# Tuning a minibinder against an NADH-cytochrome b5 reductase-like protein

The starting design is a 91-residue minibinder that lays its first strand alongside a strand of the target, a tetrapod NADH-cytochrome b5 reductase-like protein. The structures and outcomes here are all model predictions, with no experimental check behind them.

Target: SCHSSLSPETFLAFSISAVDKVTKDTYHVRFALPGNSQLGLRPGQHLILRGTVGGLEIQRAYTPISPANAKGYFEVLIKCYQTGLMSQYVGSWRAGDTVFWRGPFGSFFYKPNQYGELLMLAAGTGLAPMVPILQSITDNADDETFVTLVGCFKTFEGIYLKTFLQDQARFWNVRTFFVLSQVSP

Starting design: SRRRKIKIIIQVDDDFDLEDFLELVIRMLSFLIKKRKNNDDDGDVERLRRIIEILEKILEEKDEEELAKAFGLRRLGKGQFVFEIDDDDDE

This is the structural model for those sequences.
Amino acid sequence: SCHSSLSPETFLAFSISAVDKVTKDTYHVRFALPGNSQLGLRPGQHLILRGTVGGLEIQRAYTPISPANAKGYFEVLIKCYQTGLMSQYVGSWRAGDTVFWRGPFGSFFYKPNQYGELLMLAAGTGLAPMVPILQSITDNADDETFVTLVGCFKTFEGIYLKTFLQDQARFWNVRTFFVLSQVSP
Amino acid sequence: SRRRKIKIIIQVDDDFDLEDFLELVIRMLSFLIKKRKNNDDDGDVERLRRIIEILEKILEEKDEEELAKAFGLRRLGKGQFVFEIDDDDDE
């Protein structure tokens, strides 16, 4: 199928099709791709977002959490911090807005069975880079890499992607664990 | 012999301190080992124990230069760390 015209050298505008606040400070945002095209990212790669707040340009890296082979869309998780300019920009987003992205970036390429074991330790939105790699492993029946994923969140209510992680834990080669940082052992 | 490479990917966002996060992970994994010892041995106990040993070594080496020398640490961005460890042992 077609892939987008995404390039590391130039920003392209993509339309927001949905914005959902999934915790008190984290947004799950879906972007539309032209036609039924794919984003063209490999597991382990990321994009750079460009925004403008009060005439100031800001850029930050985000890893889409949607499947690498998803057609017609990509999705990102963005945590908003009280003092961040990017967070103020993201907080203004509505469906129909256009947002500039460039990429792909990243030299890490996951290759099936390159490792016997993969240990993923993620806190908060640090989970996002893990998702496409884990999905690429479990979508490939020939990939026997054993994955241990530990996800850390402040509270149980702040856990996102819970259904995805539960589904992934059903694979023979995947173990997932959750740790809460604001609940004393 | 089998390929026994372990790839470790650590990613934290700005709400989390790396050292505090790793200590919490070690504590949780140690608890899980104790629970499984009450239900007999399985391969997961040995795997979890190995993970704890690796994380403890990472915590002992608080200098990024020493971590790079000891574990092949590559910093890929803010809050993102990648380690590669070769391990030739069969379990």

Binder residues 5 to 13 make backbone hydrogen bonds along the target's G116 to A123. The acidic loop that follows reaches the target's K79 and K154, while two binder helices cover a largely hydrophobic face that includes the target's L119, L121, V150 and F177. Each variant is compared with the template, meaning the best design so far.

## The paired strand and the second helix

The first variant, I6L with I8V, is predicted to be neutral, so the template stays. Binder L6 keeps its contact with the target's E117 and adds L118, while the smaller V8 still reaches the target's L119. Both swaps preserve aliphatic character and leave the interface much as it was.

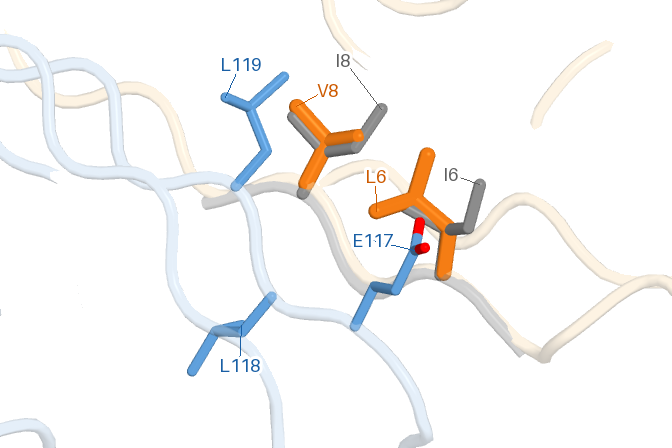
I6L and I8V near target E117, L118 and L119, with old side chains gray, new ones orange and target residues blue. Here and below, any dashes link polar atoms that lie close in one sampled model; the text follows the consensus of the predictions, so the two can differ.

L48Y with I51Y is predicted to be beneficial and becomes the template. Binder L48 has no steady target contact, whereas Y48 reaches the target's F177. Y51 keeps the isoleucine's contacts with target L119 and T148 and adds a hydrogen bond to E117, although binder R50 loses its salt bridge to that glutamate. Tyrosine plausibly suits this border between nonpolar and charged surface, but the two mutations cannot be credited separately.

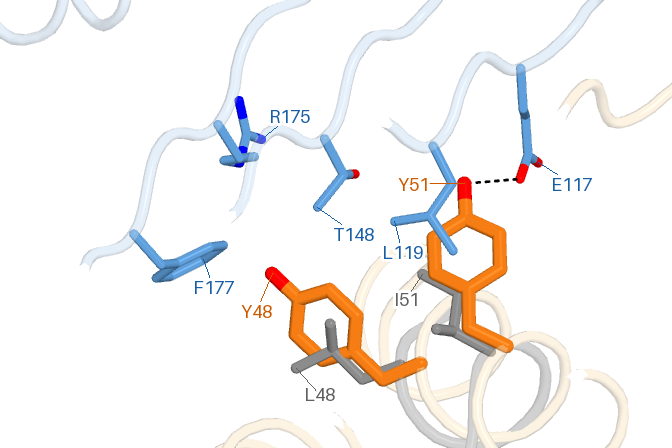
I51Y and L48Y with target E117, L119, T148, R175 and F177.

The prediction for D13E with R47L is neutral, and neither is kept. Binder E13 reproduces the aspartate's salt bridge to target K79 and its hydrogen bonds to A123 and T125. L47 gives up a salt bridge but still lies against the target's E117 and F146, suggesting that the arginine's charge is dispensable.

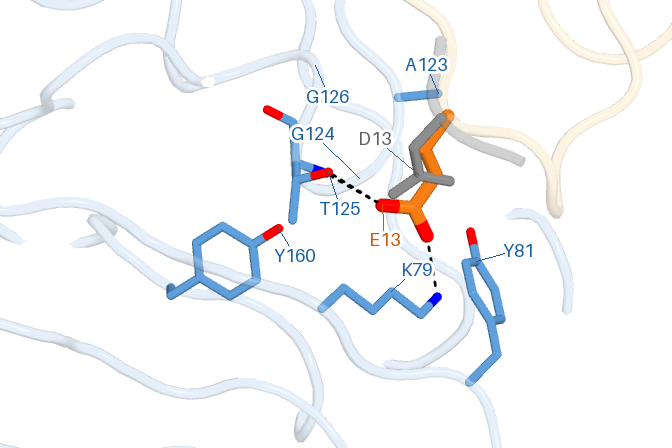
D13E with target K79, Y81 and A123 to G126.

## The first helix and the surrounding strand and loop

Together, R2P, I6L, Q11S and M28H are predicted to be beneficial, and all four enter the template. Binder S11 loses the glutamine's contact with target P129 but gains a hydrogen bond to the G126 backbone. H28 stays against target F177 and V179 while letting go of V150. L6 still touches target E117, and position 2 has no steady contact before or after. A short side chain may fit well beside the target's glycine, though no mutation is isolated here.

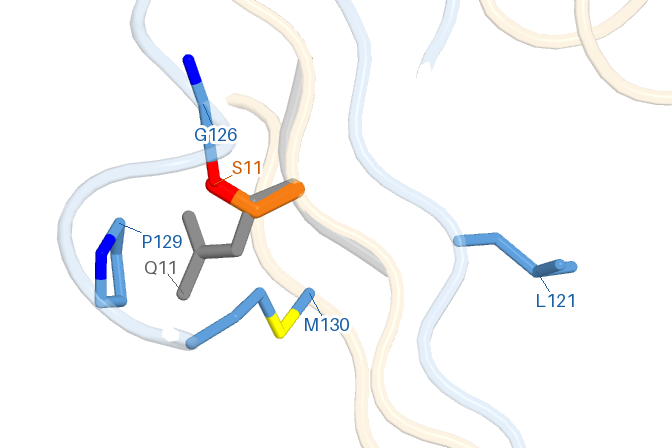
Q11S with target L121, G126, P129 and M130.

F21D with D44A is predicted to be deleterious and is dropped. Binder F21 sits against the target's L121, A122, A123 and C152, whereas aspartate leaves that patch and only grazes S181. A44 loses the salt bridge to target R175, and binder R47 loses its own to E117. Replacing a nonpolar ring with a charge is a likely cost, since the patch offers little to compensate a carboxylate.

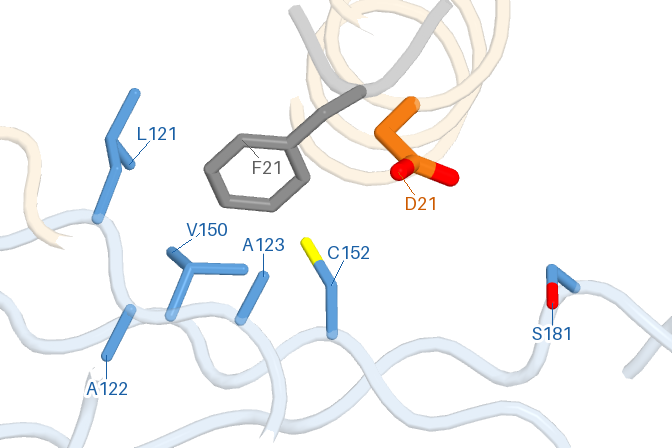
F21D with target L121 to A123, V150, C152 and S181.

I9L with F16Y comes out neutral in the prediction, leaving the template unchanged. Binder L9 retains the strand pairing and contacts with target F108 and M130, and adds M120. Y16 occupies the phenylalanine's site among target A123, G124 and C152 to K154, with an extra hydrogen bond to the K154 backbone.

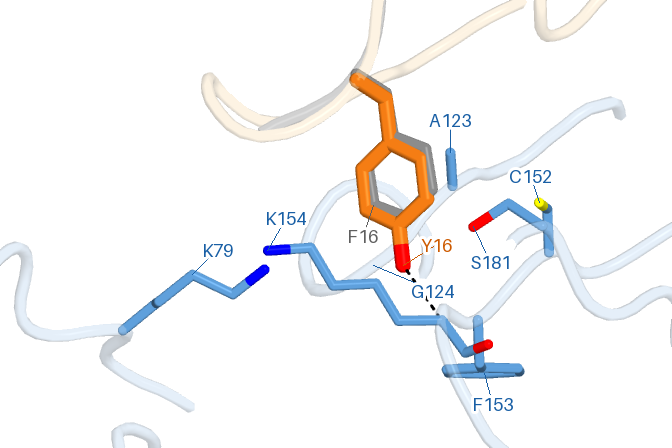
F16Y with target A123, G124 and C152 to K154.

L32F is also predicted to be neutral and is not kept. Either side chain meets the target's F177, and binder L29 now touches it too, but binder E84 loses a hydrogen bond to target Y115. An aromatic ring has no evident advantage over leucine here.

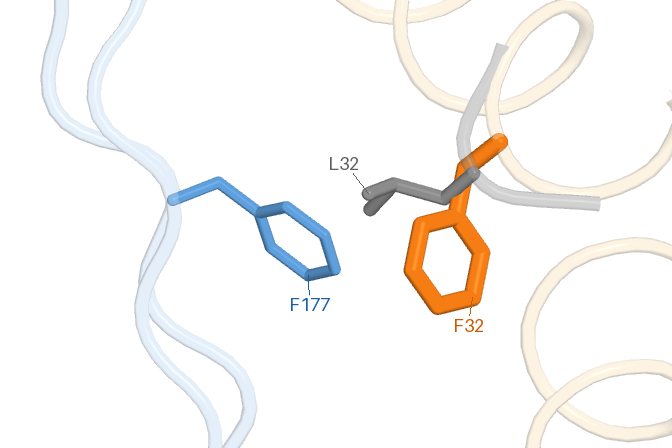
L32F beside target F177.

Combining I8T with Y51L has a deleterious predicted effect, so the template stands. Binder T8 still contacts the target's L119 but puts a hydroxyl beside that nonpolar side chain. L51 keeps target L119 and T148 but cannot hydrogen-bond to E117. Either change could be responsible, as valine's earlier tolerance at position 8 says little about a polar residue.

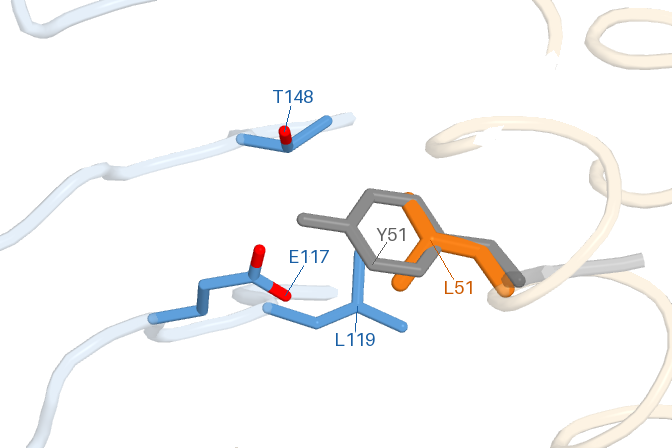
Y51L with target E117, L119 and T148.

## The acidic loop and the hydrophobic face

K5I with D13N is predicted to be neutral and is set aside. Binder I5 keeps the lysine's contact with target Y115 and its backbone pairing. N13 loses the salt bridge to target K79 and the bond to the T125 backbone, yet retains hydrogen bonds to A123 and the T125 side chain. Binder D14 and D15 also leave target Y81. A negative charge at 13 therefore looks optional.

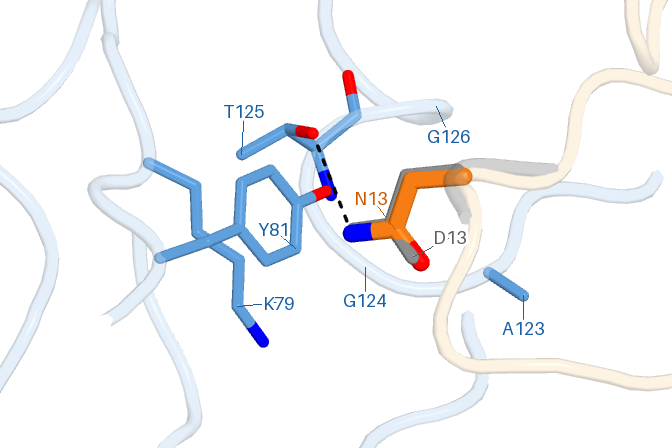
D13N with target K79, Y81 and A123 to G126.

The set F21I, L55D, L76Y and E84N is predicted to be strongly deleterious and is discarded. Binder I21 touches the same target residues as the phenylalanine. D55, however, loses the leucine's contact with target L121, Y76 only skims F108 and its surroundings, and N84 no longer engages Y115. Introducing a charge where leucine meets the hydrophobic face is a plausible cause, but the blame cannot be divided among these mutations.

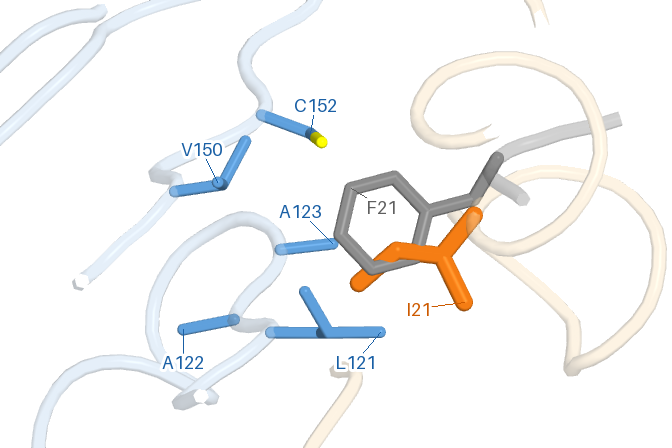
F21I with target L121 to A123, V150 and C152.

On its own, F16Y is predicted to be neutral, and the template keeps phenylalanine. The ring holds its contacts and the hydroxyl again bonds to the target's K154 backbone. That bond may only repay the cost of taking the hydroxyl out of water.

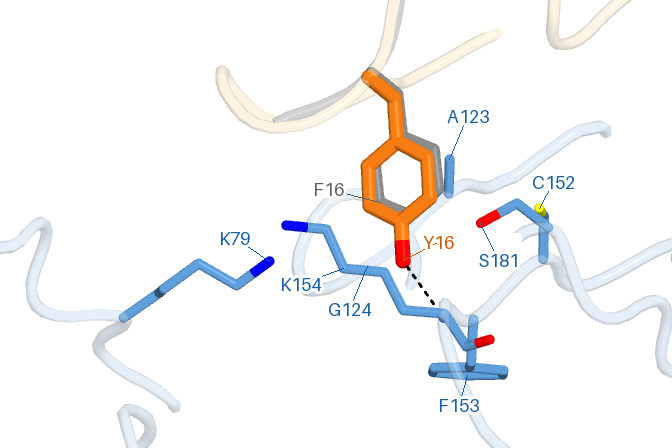
F16Y with target K79, A123, G124 and C152 to K154.

A variant carrying K5E, D15Y, F21W and L76V is predicted to be deleterious and goes no further. Binder E5 keeps its backbone bonds but leaves target Y115. Y15 stays against target Y81 and escapes the nearby like charge of D25, but gives up salt bridges to K79 and K154. The bulkier W21 retains target A123 and C152 while losing L121 and A122, and V76 falls short of F108. These losses are spread too widely to single one out.

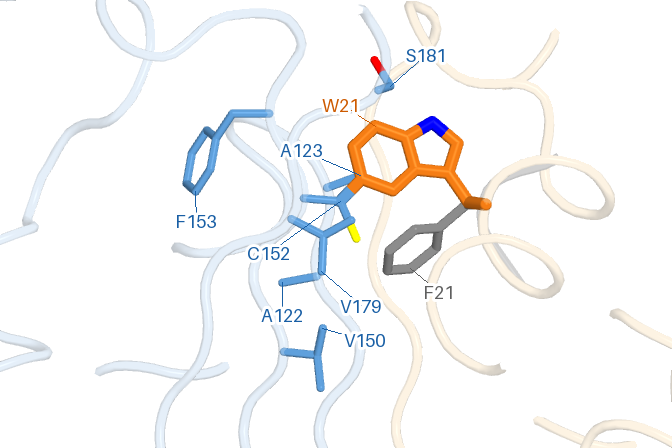
F21W with target A122, A123, V150 and C152.

## Along the paired strand and its flanks

K7Q is predicted to be beneficial and joins the template. Like lysine, binder Q7 pairs with the target's backbone and lies against F108, Y115 and L118, though it lacks the hydrogen bond to Y115. Binder L6 and I9 gain contact with target L118, and binder V82 with F108. This single mutation suggests that the aromatic and aliphatic site prefers an uncharged side chain.

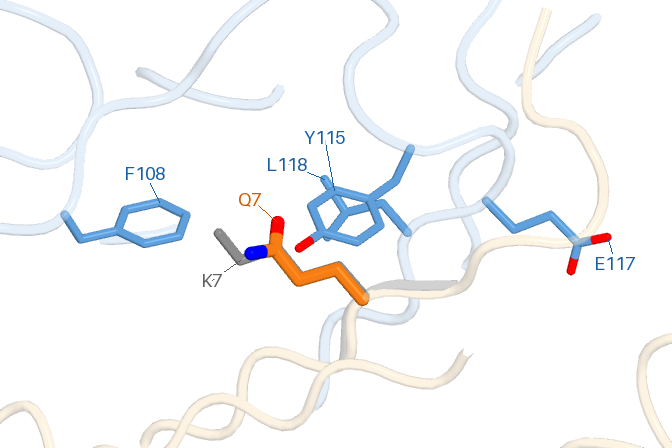
K7Q with target F108, Y115, E117 and L118.

Tried on this new template, F16Y again gives a neutral prediction and is left out. The phenylalanine's contacts persist and the hydrogen bond to the target's K154 backbone returns, so an extra bond need not mean a better design.

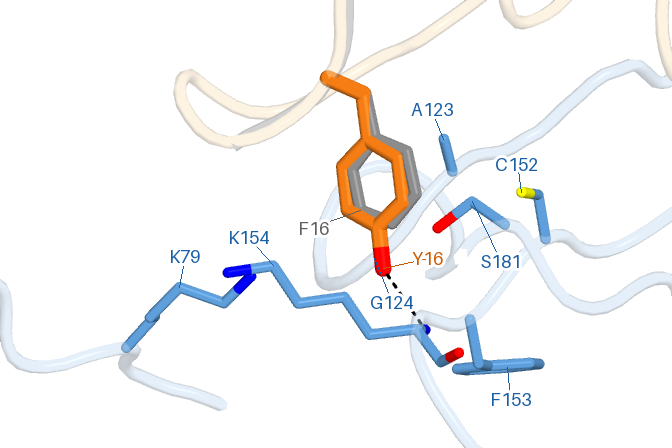
F16Y with target A123, G124, C152, F153 and K154.

K5H is predicted to be neutral, so lysine stays. Binder H5 loses contact with target Y115 but preserves the backbone bonds to G116 and E117. The main chain seems to matter more than the side chain at this position.

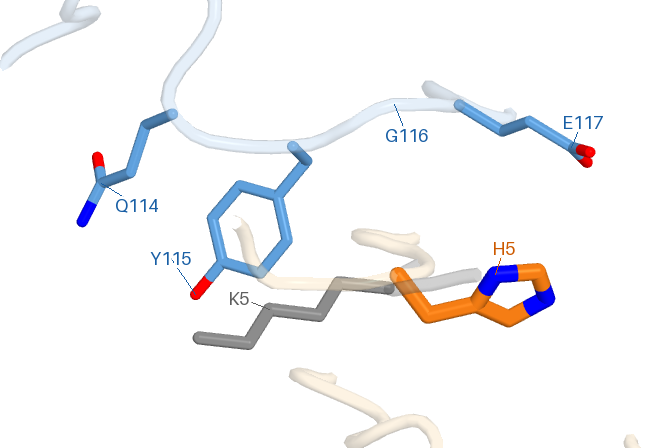
K5H with target Q114 to E117.

For Q7M with I10V, the predicted effect is neutral, and neither is adopted. Binder M7 matches the glutamine's contacts with target F108, Y115 and L118, consistent with an uncharged residue suiting that site. V10 still touches target L121, now joined by binder I8, while binder I9 and V82 slip away from F108.

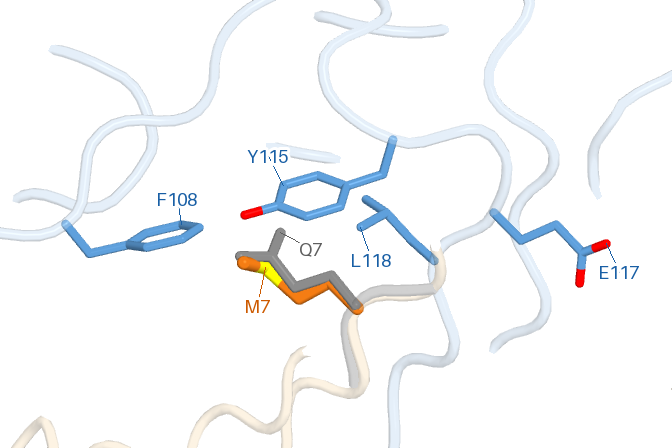
Q7M with target F108, Y115, E117 and L118.

H28Y leaves the template in place with a neutral prediction. Both rings rest against the target's F177 and V179, and binder V25 loses touch with target V150. The larger ring finds no new partner.

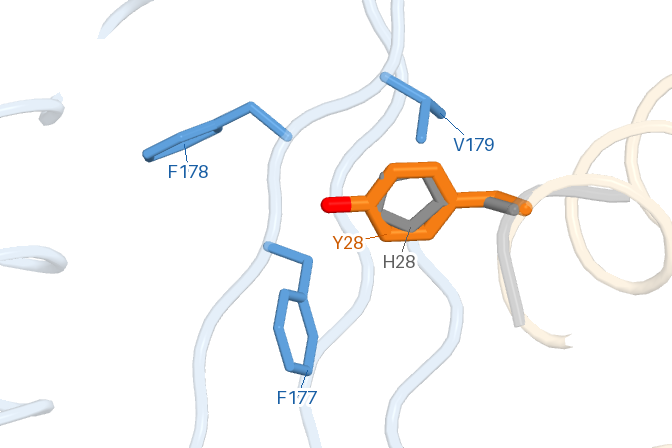
H28Y with target F177, F178 and V179.

R3N, I9K, S11A and D44N together are predicted to be neutral and are not carried forward. Binder N3 goes from a glancing contact to touching target Y115 and hydrogen-bonding to the G116 backbone. K9 keeps the strand pairing and target M130, trading F108 and L118 for P129 and I133. A11 loses the serine's bond to target G126, and N44 loses the salt bridge to R175. Neither interaction appears essential, although gains may be masking losses.

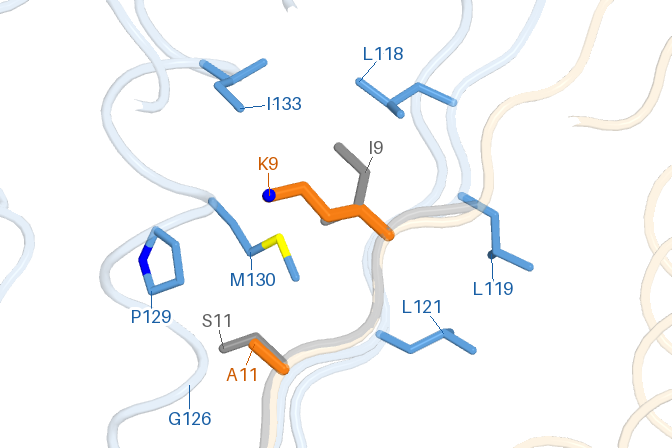
I9K and S11A with target L118, G126, P129, M130 and I133.

## The interface as a whole

The best design is the template established by K7Q, which also carries R2P, I6L, Q11S, M28H, L48Y and I51Y. It is predicted to be far better than the start, with a confidently modelled interface.

Final design: SPRRKLQIIISVDDDFDLEDFLELVIRHLSFLIKKRKNNDDDGDVERYRRYIEILEKILEEKDEEELAKAFGLRRLGKGQFVFEIDDDDDE

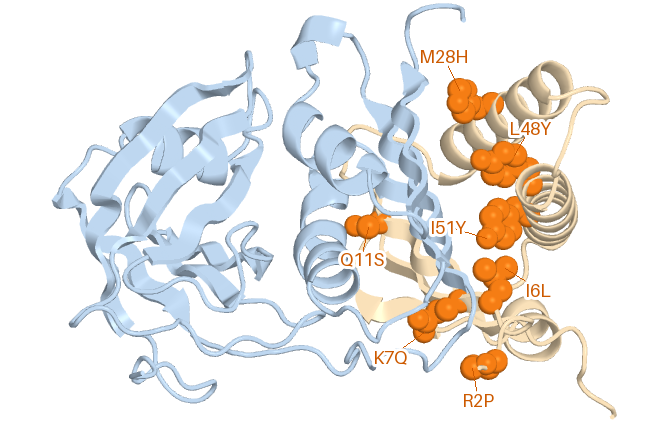
The final complex, with the target pale blue, the binder pale orange and side chains that differ from the start as orange spheres.

The predictions favor a binder strand that pairs with the target from G116 to A123. Along it, they favor an uncharged residue at 7 against target F108 and Y115, aliphatic residues at 8 and 10 against L119 and L121, and probably a small residue at 11 beside G126. Binder positions 5 and 9 tolerate varied side chains while their backbone bonds hold, and 13 accepts aspartate, glutamate or asparagine.

Beside the strand, the predictions favor an aromatic ring at binder position 16, phenylalanine at 21 and leucine at 55 over the target's hydrophobic face. They also favor tyrosines at 48 and 51 as a pair, reaching target F177 and E117. The changes to avoid, all inferred from combined mutations, are acidic residues at 21 or 55, a polar residue at 8 together with loss of Y51, and swaps that pull binder D15, L76 or E84 away from their target partners.